A helix of the target, a ketosteroid isomerase-related protein from Alphaproteobacteria, presents a tryptophan that both the framework and the CDR3 loop of the starting nanobody lean against.

Target sequence: MTIHEIARAFTAACAEGRDADAQAFWADDVVSVEAMSGPMARAEGREALLAKARWWHENHEIHGVTVEGPWPNGDQFAVKFWMDVTPKGAARMQMDEIGLYTVRDGRIVEERFFYVTE

Starting nanobody: QVQLVESGGGSVQPGGSLRLSCVVSGYTSSVSSIGWFRQVPGKGLEWVSGIKLESGTTYYADSVKGRFTISQDNAKNTVYLQMNSLKPEDTAMYYCAAYGKRTGGFGLPAYWGKGTQVTVSS

Modelled complex:
Amino acid sequence: MTIHEIARAFTAACAEGRDADAQAFWADDVVSVEAMSGPMARAEGREALLAKARWWHENHEIHGVTVEGPWPNGDQFAVKFWMDVTPKGAARMQMDEIGLYTVRDGRIVEERFFYVTE
Amino acid sequence: QVQLVESGGGSVQPGGSLRLSCVVSGYTSSVSSIGWFRQVPGKGLEWVSGIKLESGTTYYADSVKGRFTISQDNAKNTVYLQMNSLKPEDTAMYYCAAYGKRTGGFGLPAYWGKGTQVTVSS
């Protein structure tokens, strides 16, 4: 698959809530990088990312998700997410974030997130 | 920026107690709630407890209900986690984390401390 085909398929899977289809693009050695410090700042390997996703779903009530993009360039593509969630023990909140995905050999090898904090 | 510093970790015997502290500094007016999370080596992150700072409403994971108490002291910009009846299963690195008016990516807390170790010896 070309980078454009991968970007479109990944983005569509995200927009339609097809988590397994989106996650199938992860390489075995994929890395996830957040824009914050702490224990969630970096996760390495497909199993770690799946555990992060499972933890997230167990600890948040999802009220809405909107996905825009993709914007491919070179071996990367960007996607914009808007989410409306209630985390356990916190108030309901909305957030915008950009995910930048690096592709190698038809697989996502890195996801890197960008978001605005106060 | 908001900064969080945990303290109060240590080693105790099963059945013992510890009180963790989380001191919040920086843009503290942007913080809406504080949570405690823990991580056991080789396992994922677990949410433990949370407090909404304006209302004082508290929340607990089922695994700690009745044993742990979260509280706040607004004069000191500090959130506490009183941990009683500690079990070996409570052994973990404990983090405090803050949600602001805007959140970190993927609905995560925007700000995290460096953690404080709690060890409950069997």

Every structure and every effect on binding here is predicted by computer, not measured. Numbering runs sequentially along each chain, not by an antibody scheme. Mutated residues belong to the binder, and the residues they touch to the target. Each candidate is built from and compared with the template, the best design so far.

## Candidate 1

Lys52 in CDR2 touches target Ala90 and Ala91; Phe106 in CDR3 touches Trp56 and Met83. With K52V and F106G, binding stays about equal: true or false?

False; predicted binding improves, and this becomes the template. Val52 keeps both contacts, and binder Ser33 gains a hydrogen bond to Ala91. Gly106 loses the packing but retains backbone hydrogen bonds to Trp56 and Glu97, suggesting the ring is dispensable.

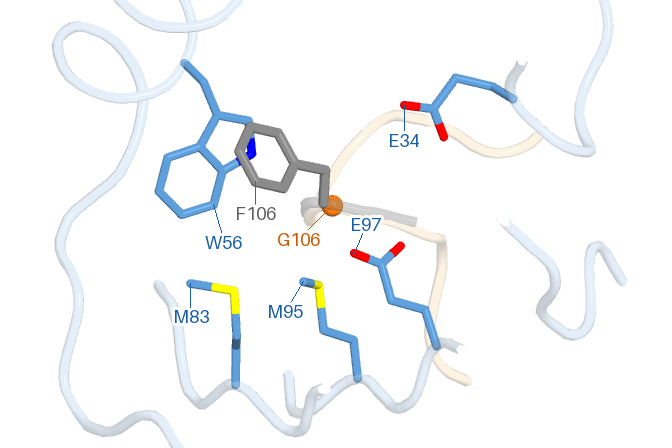
F106G, with the old side chain gray, the new residue orange, and target residues including Trp56, Met83 and Glu97 blue. Throughout, dashed lines are the polar contacts of just the one model drawn; the description keeps to bonds found in a majority of the models.

## Candidate 2

In CDR3, Tyr99 rests on target Pro87, Ala90 and Met93, while Gly104 grazes Met93, Met95 and Tyr115. Would Y99L with G104A improve the template?

No, it is a large predicted setback. The binder cannot be placed reliably, so contacts offer no explanation.

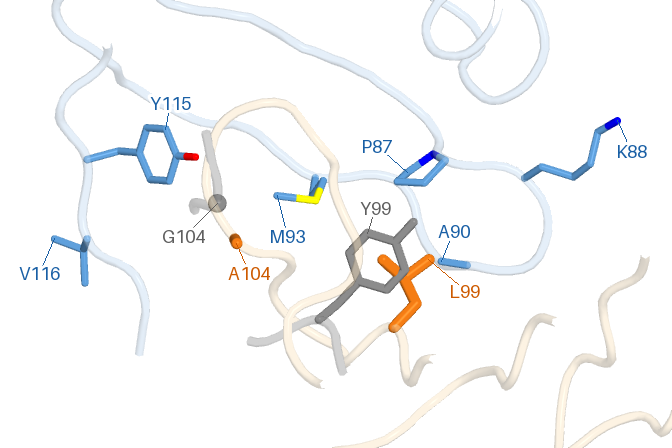
Y99L and G104A, with target Pro87, Met93 and Tyr115.

## Candidate 3

Ser33 in CDR1 touches target Ala90 and hydrogen-bonds to Ala91; Gly105 in CDR3 skims Tyr115 and its surroundings. Is S33D with G105P worth synthesizing for tighter binding?

No, predicted binding is much weaker. Pro105 meets Tyr115, but Asp33 and binder Val52 both lose Ala91, possibly loosening the hold on that loop.

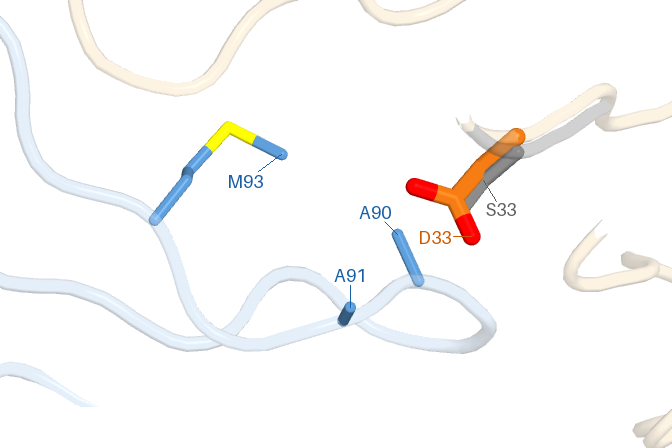
S33D beside target Ala90 and Ala91.

## Candidate 4

Gly106 bonds to target Trp56 and Glu97, and CDR3's Tyr111 to the backbone of Thr117 and Glu118. Would G106V and Y111L make a poorer binder?

Yes, a poorer one is predicted. Val106 lies against Trp56 but loses Glu97, and Leu111 only brushes Thr117. The missing hydrogen bonds may be responsible.

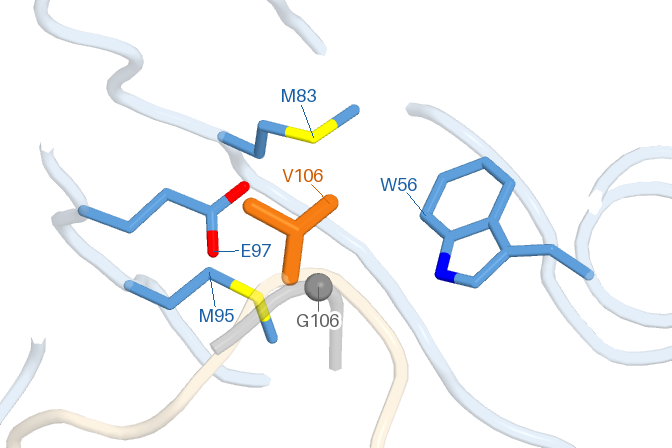
G106V beside target Trp56 and Glu97.

## Candidate 5

Gly50 in CDR2 just reaches target Gly89, in the loop Tyr99 touches. Is binding better after G50T and Y99W?

No, it is computed to be far worse. Thr50 presses on Gly89, Trp99 loses Pro87, and binder Ser33 and Val52 release Ala90. Added bulk may displace the loop.

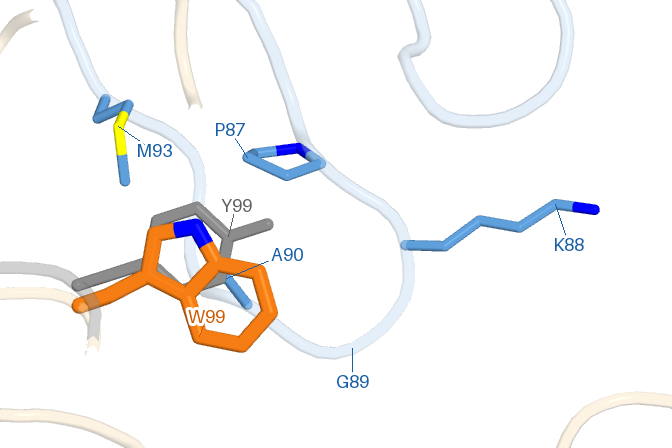
Y99W with target Pro87, Ala90 and Met93.

## Candidate 6

Tyr99 covers target Pro87, Ala90 and Met93; Pro109 in CDR3 grazes Met36. Y99K with P109Q leaves binding about the same: true or false?

False; predicted binding falls sharply. No dependable pose emerges, though lysine seems a poor match for that nonpolar patch.

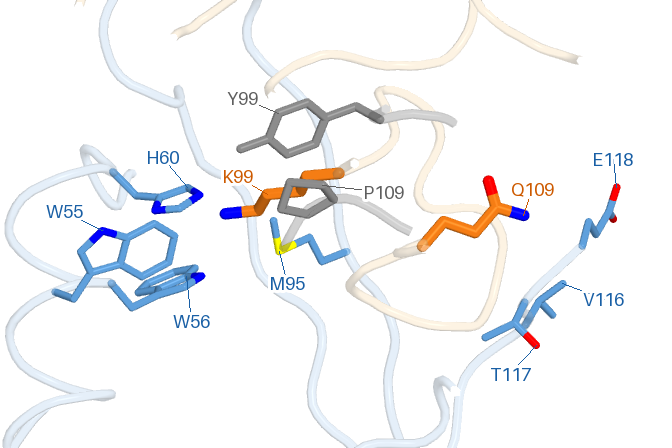
Y99K and P109Q, with target Trp55, Trp56 and Glu118.

## Candidate 7

In CDR3, Thr103 contacts target Met95, which Gly104 skims. Would T103L with G104R be an upgrade?

No, a major setback is predicted. Leu103 shifts to Met93, Arg104 makes only glancing contacts, and binder Tyr111 loses its Glu118 bond. The larger pair may distort CDR3.

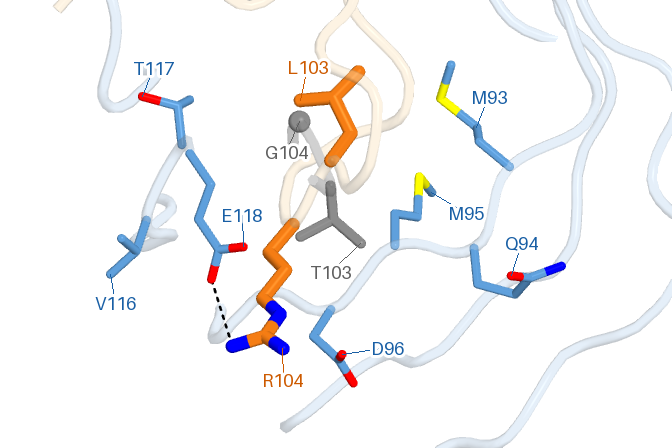
T103L and G104R, with target Met93, Met95 and Glu118.

## Candidate 8

Thr103 touches target Met95; Gly106 bonds to Trp56 and Glu97. Is T103M with G106P worth making?

No, it is expected to bind worse. Met103 merely brushes Val116, and binder Tyr111 loses its Glu118 bond. Pro106 meets Met95 and Tyr115 but drops Glu97, plausibly because proline lacks a backbone NH.

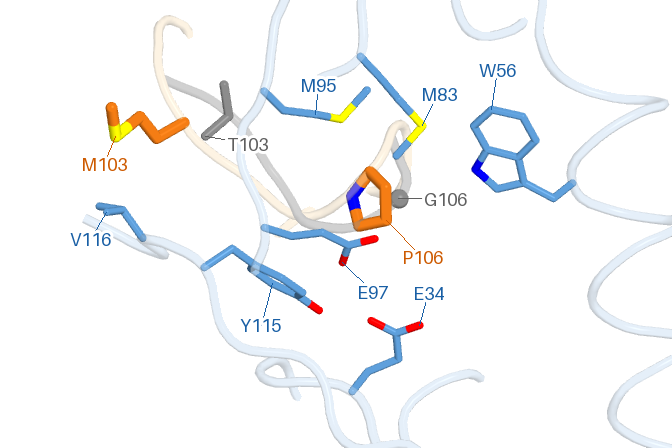
G106P and T103M, with target Trp56, Glu97 and Val116.

## Candidate 9

Gly50 grazes target Gly89, and Tyr111 holds Thr117 and Glu118. Suppose G50A and Y111G are present: does binding suffer?

Yes, the predicted loss is large. Gly111 makes no lasting contact. Ala50 presses on Gly89 while binder Ser33 loses Ala90 and Ala91, as with Thr50, suggesting little room at position 50.

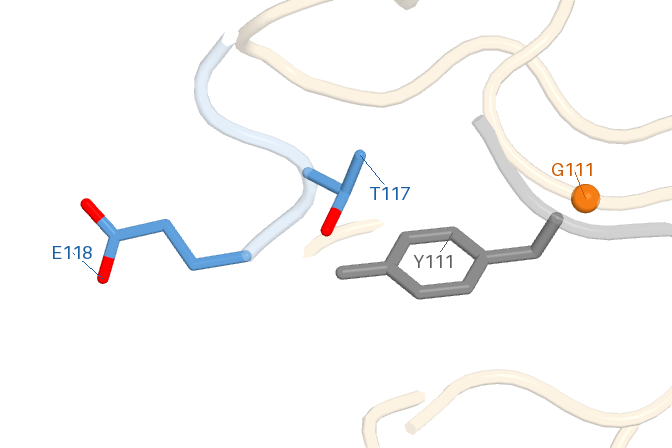
Y111G beside target Thr117 and Glu118.

## Candidate 10

Gly100 in CDR3 has no steady partner; Tyr111 bonds to the target's terminal Thr117 and Glu118. Is binding better after G100L and Y111K?

Yes, predicted binding is far better, and both mutations enter the template. Leu100 rests against Glu118. Lys111 keeps the Thr117 bond and forms a salt bridge with Glu118, so charge pairing probably contributes.

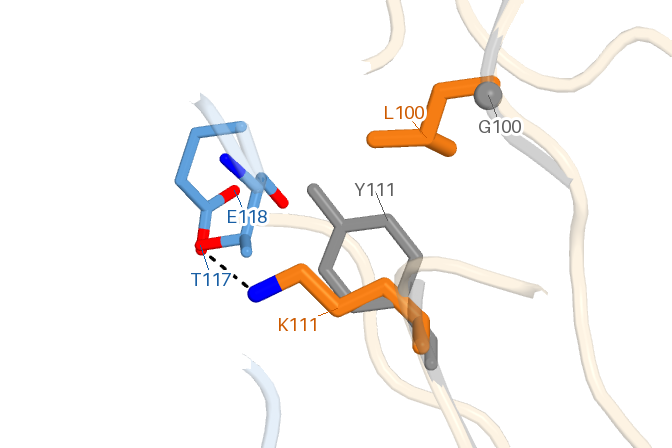
Y111K and G100L beside target Thr117 and Glu118.

## Candidate 11

Gly106 bonds to target Trp56 and Glu97; Lys111 pairs with Glu118. G106Q with K111T matches the template: true or false?

False; modelled binding is much worse. Gln106 adds a hydrogen bond to Glu97, but Thr111 loses hold of the target. The lost salt bridge may outweigh the gain.

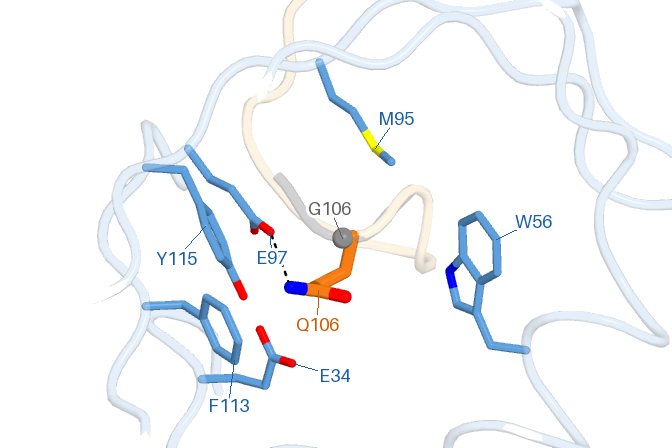
G106Q with target Trp56, Glu97 and Tyr115.

## Candidate 12

Gly106 holds target Trp56 and Glu97, while Pro109 brushes Met36. Would G106V with P109F improve matters?

No, predicted binding drops steeply. Phe109 finds Tyr115, but Val106 disengages and binder Gly107 loses its backbone bond to His60, suggesting a displaced loop.

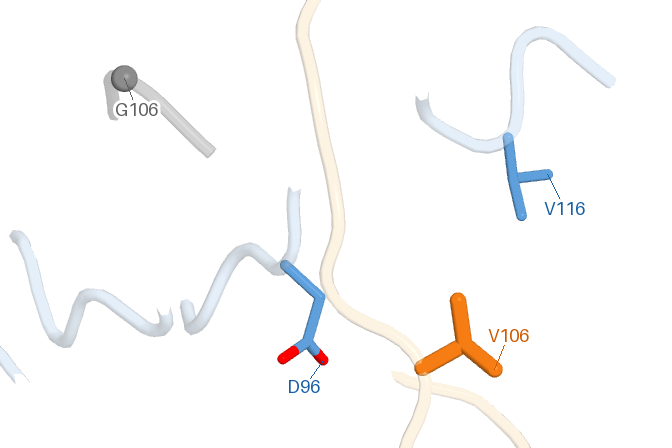
G106V with target Asp96 and Val116, the old binder overlaid on the new pose.

## Candidate 13

Gly105 skims target Met95 through Glu97 and Tyr115; Pro109 grazes Met36. Does G105A with P109L merit synthesis?

No, far weaker binding is expected. Neither replacement makes firm contact, binder Gly106 loses Trp56, and binder Leu108 loses Met36 and Trp55. The original residues may shape the loop for their neighbours.

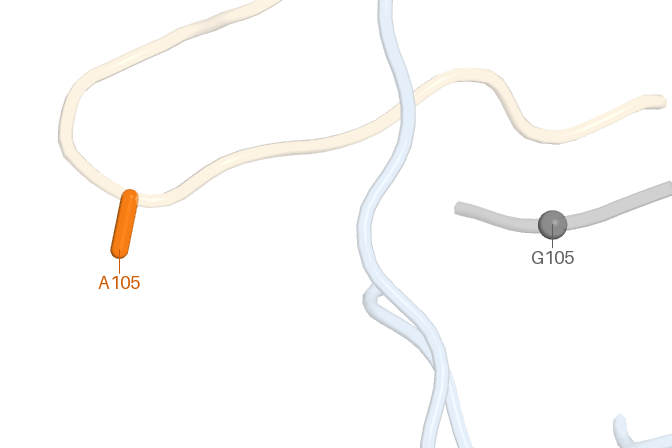
G105A, with the old binder overlaid on the new pose and no target residue near enough to draw.

## Candidate 14

Tyr59 in CDR2 rests on target Gly89; Thr103 now brushes Met93, Gln94 and Val116. Would Y59D and T103R weaken binding?

No, predicted binding improves, and this becomes the template. Arg103 lies along Val116 and Glu118, bonding to the latter's backbone, though binder Leu100 loses Glu118. Asp59 scarcely touches Gly89, but binder Trp47 and Ile51 gain hydrogen bonds to the backbone of Lys88 and Gly89, respectively. Either mutation could be responsible.

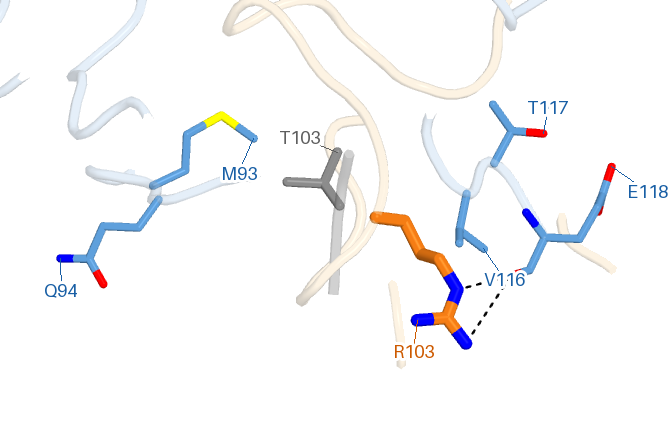
T103R beside target Val116 and Glu118.

## Candidate 15

Gly106 bonds to target Trp56 and Glu97, and Gly107 to His60. Is binding better after G106Y and G107Y?

No, it is predicted to be far worse. Tyr106 contacts Met83, and Tyr107 packs against residues including Trp56, but the His60 bond disappears and binder Arg103 trades Glu118 for Asp96. Accommodating the rings may reposition CDR3.

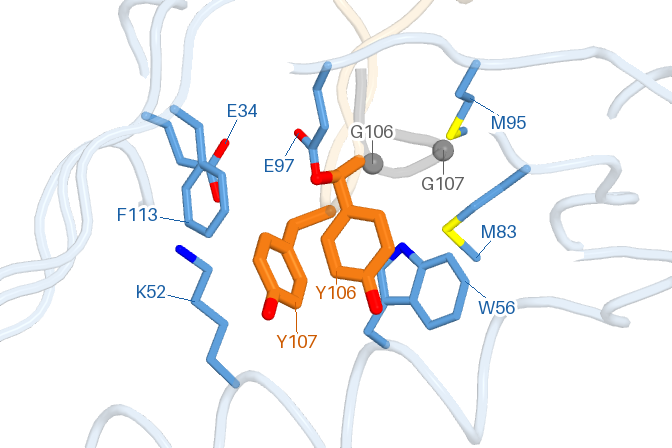
G106Y and G107Y, with target Trp56, Met83 and Glu97.

## Candidate 16

Gly105 grazes target Met95, Glu97 and Tyr115; CDR3's Leu108 nestles among Glu34, Met36, Met40 and Trp55. G105S with L108H changes binding little: true or false?

False; computed binding is much weaker. His108 adds a bond to Glu34 but may be too polar for this largely greasy pocket. Ser105 touches only lightly, and binder Arg103 loses Glu118.

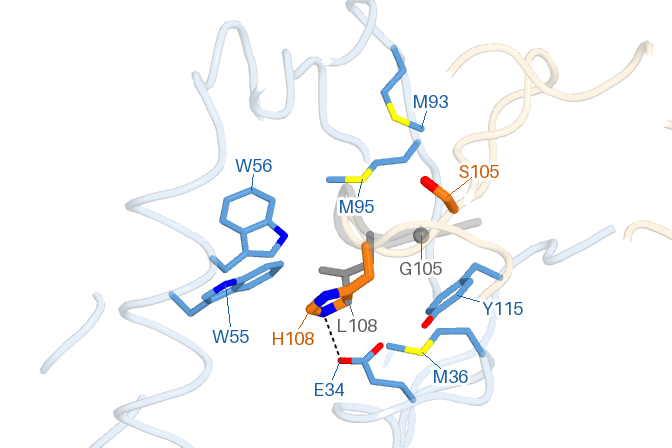
L108H and G105S, with target Glu34, Met36 and Trp55.

## Candidate 17

Gly106 bonds to target Trp56 and Glu97; Lys111 pairs with Glu118. Would G106I with K111R improve the template?

No, it is a large predicted step back. Ile106 gains packing but loses the Glu97 bond. Arg111 bonds to Thr117 instead of bridging to Glu118, suggesting that geometry matters alongside charge.

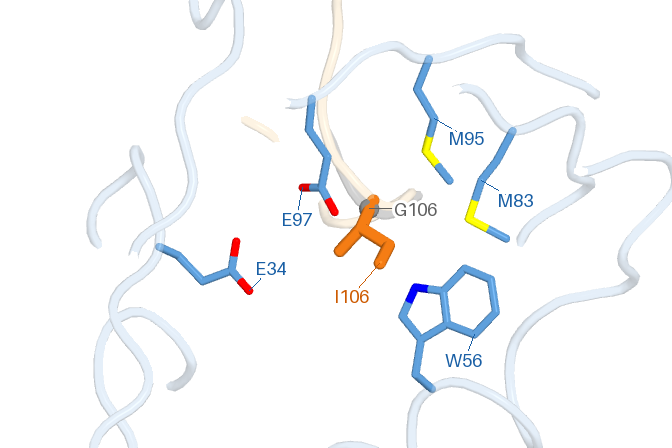
G106I with target Trp56, Met95 and Glu97.

## Candidate 18

Leu100 now grazes target Thr117, and Gly105 skims Met95, Glu97 and Tyr115. Is L100Y with G105P worth synthesizing?

No, predicted binding is far poorer. Tyr100 brushes Met93 and Pro105 meets Tyr115, but binder Arg103 and Gly104 lose hydrogen bonds to Glu118 and Val116. Proline may constrain the loop unfavorably.

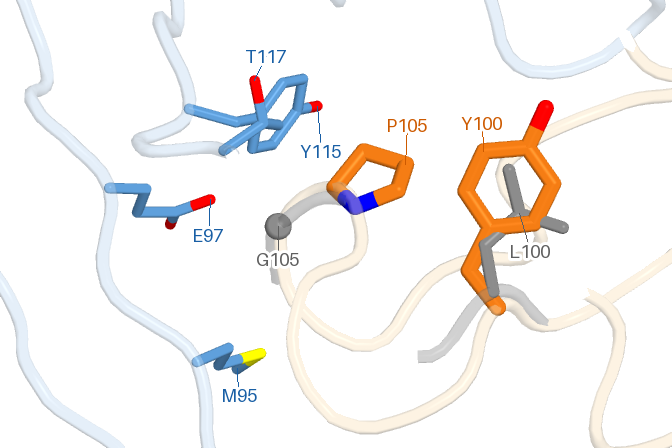
G105P and L100Y, with target Met95, Tyr115 and Thr117.

## What the predictions favor

Candidate 14 is the best design, with far better predicted binding than the start. It carries K52V, Y59D, G100L, T103R, F106G and Y111K.

Final sequence: QVQLVESGGGSVQPGGSLRLSCVVSGYTSSVSSIGWFRQVPGKGLEWVSGIVLESGTTDYADSVKGRFTISQDNAKNTVYLQMNSLKPEDTAMYYCAAYLKRRGGGGLPAKWGKGTQVTVSS

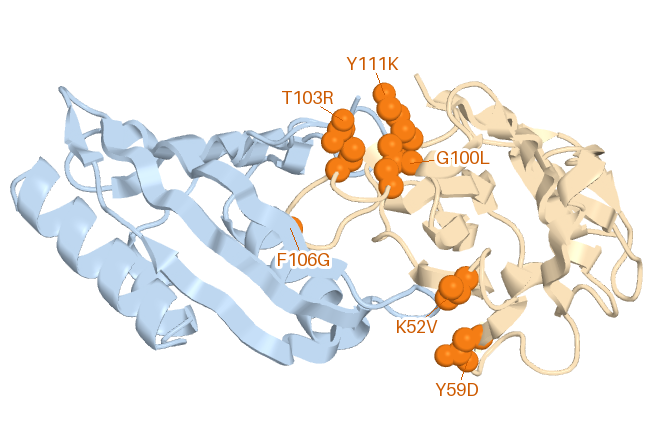
The final complex, with the target pale blue, the binder pale orange and the changed side chains as orange spheres.

Because mutations come in pairs, individual preferences are inferences. The predictions favor nonpolar and aromatic binder residues (Phe37, Leu45, Tyr95, Leu108 and Trp112) over the target patch formed by Pro39, Met40 and Trp55. Around the target's Lys88–Ala91 loop, they favor Tyr99, a small hydrogen-bonding Ser33 and no side chain at position 50. Near target Glu118, they favor long, positive side chains, specifically Arg103 and Lys111.

They also favor glycines at binder positions 104 to 107, a stretch whose backbone bonds to target Val116, Trp56, Glu97 and His60. They disfavor adding bulk or proline there, or replacing Tyr99 or Pro109, even when the new side chain makes fresh contacts.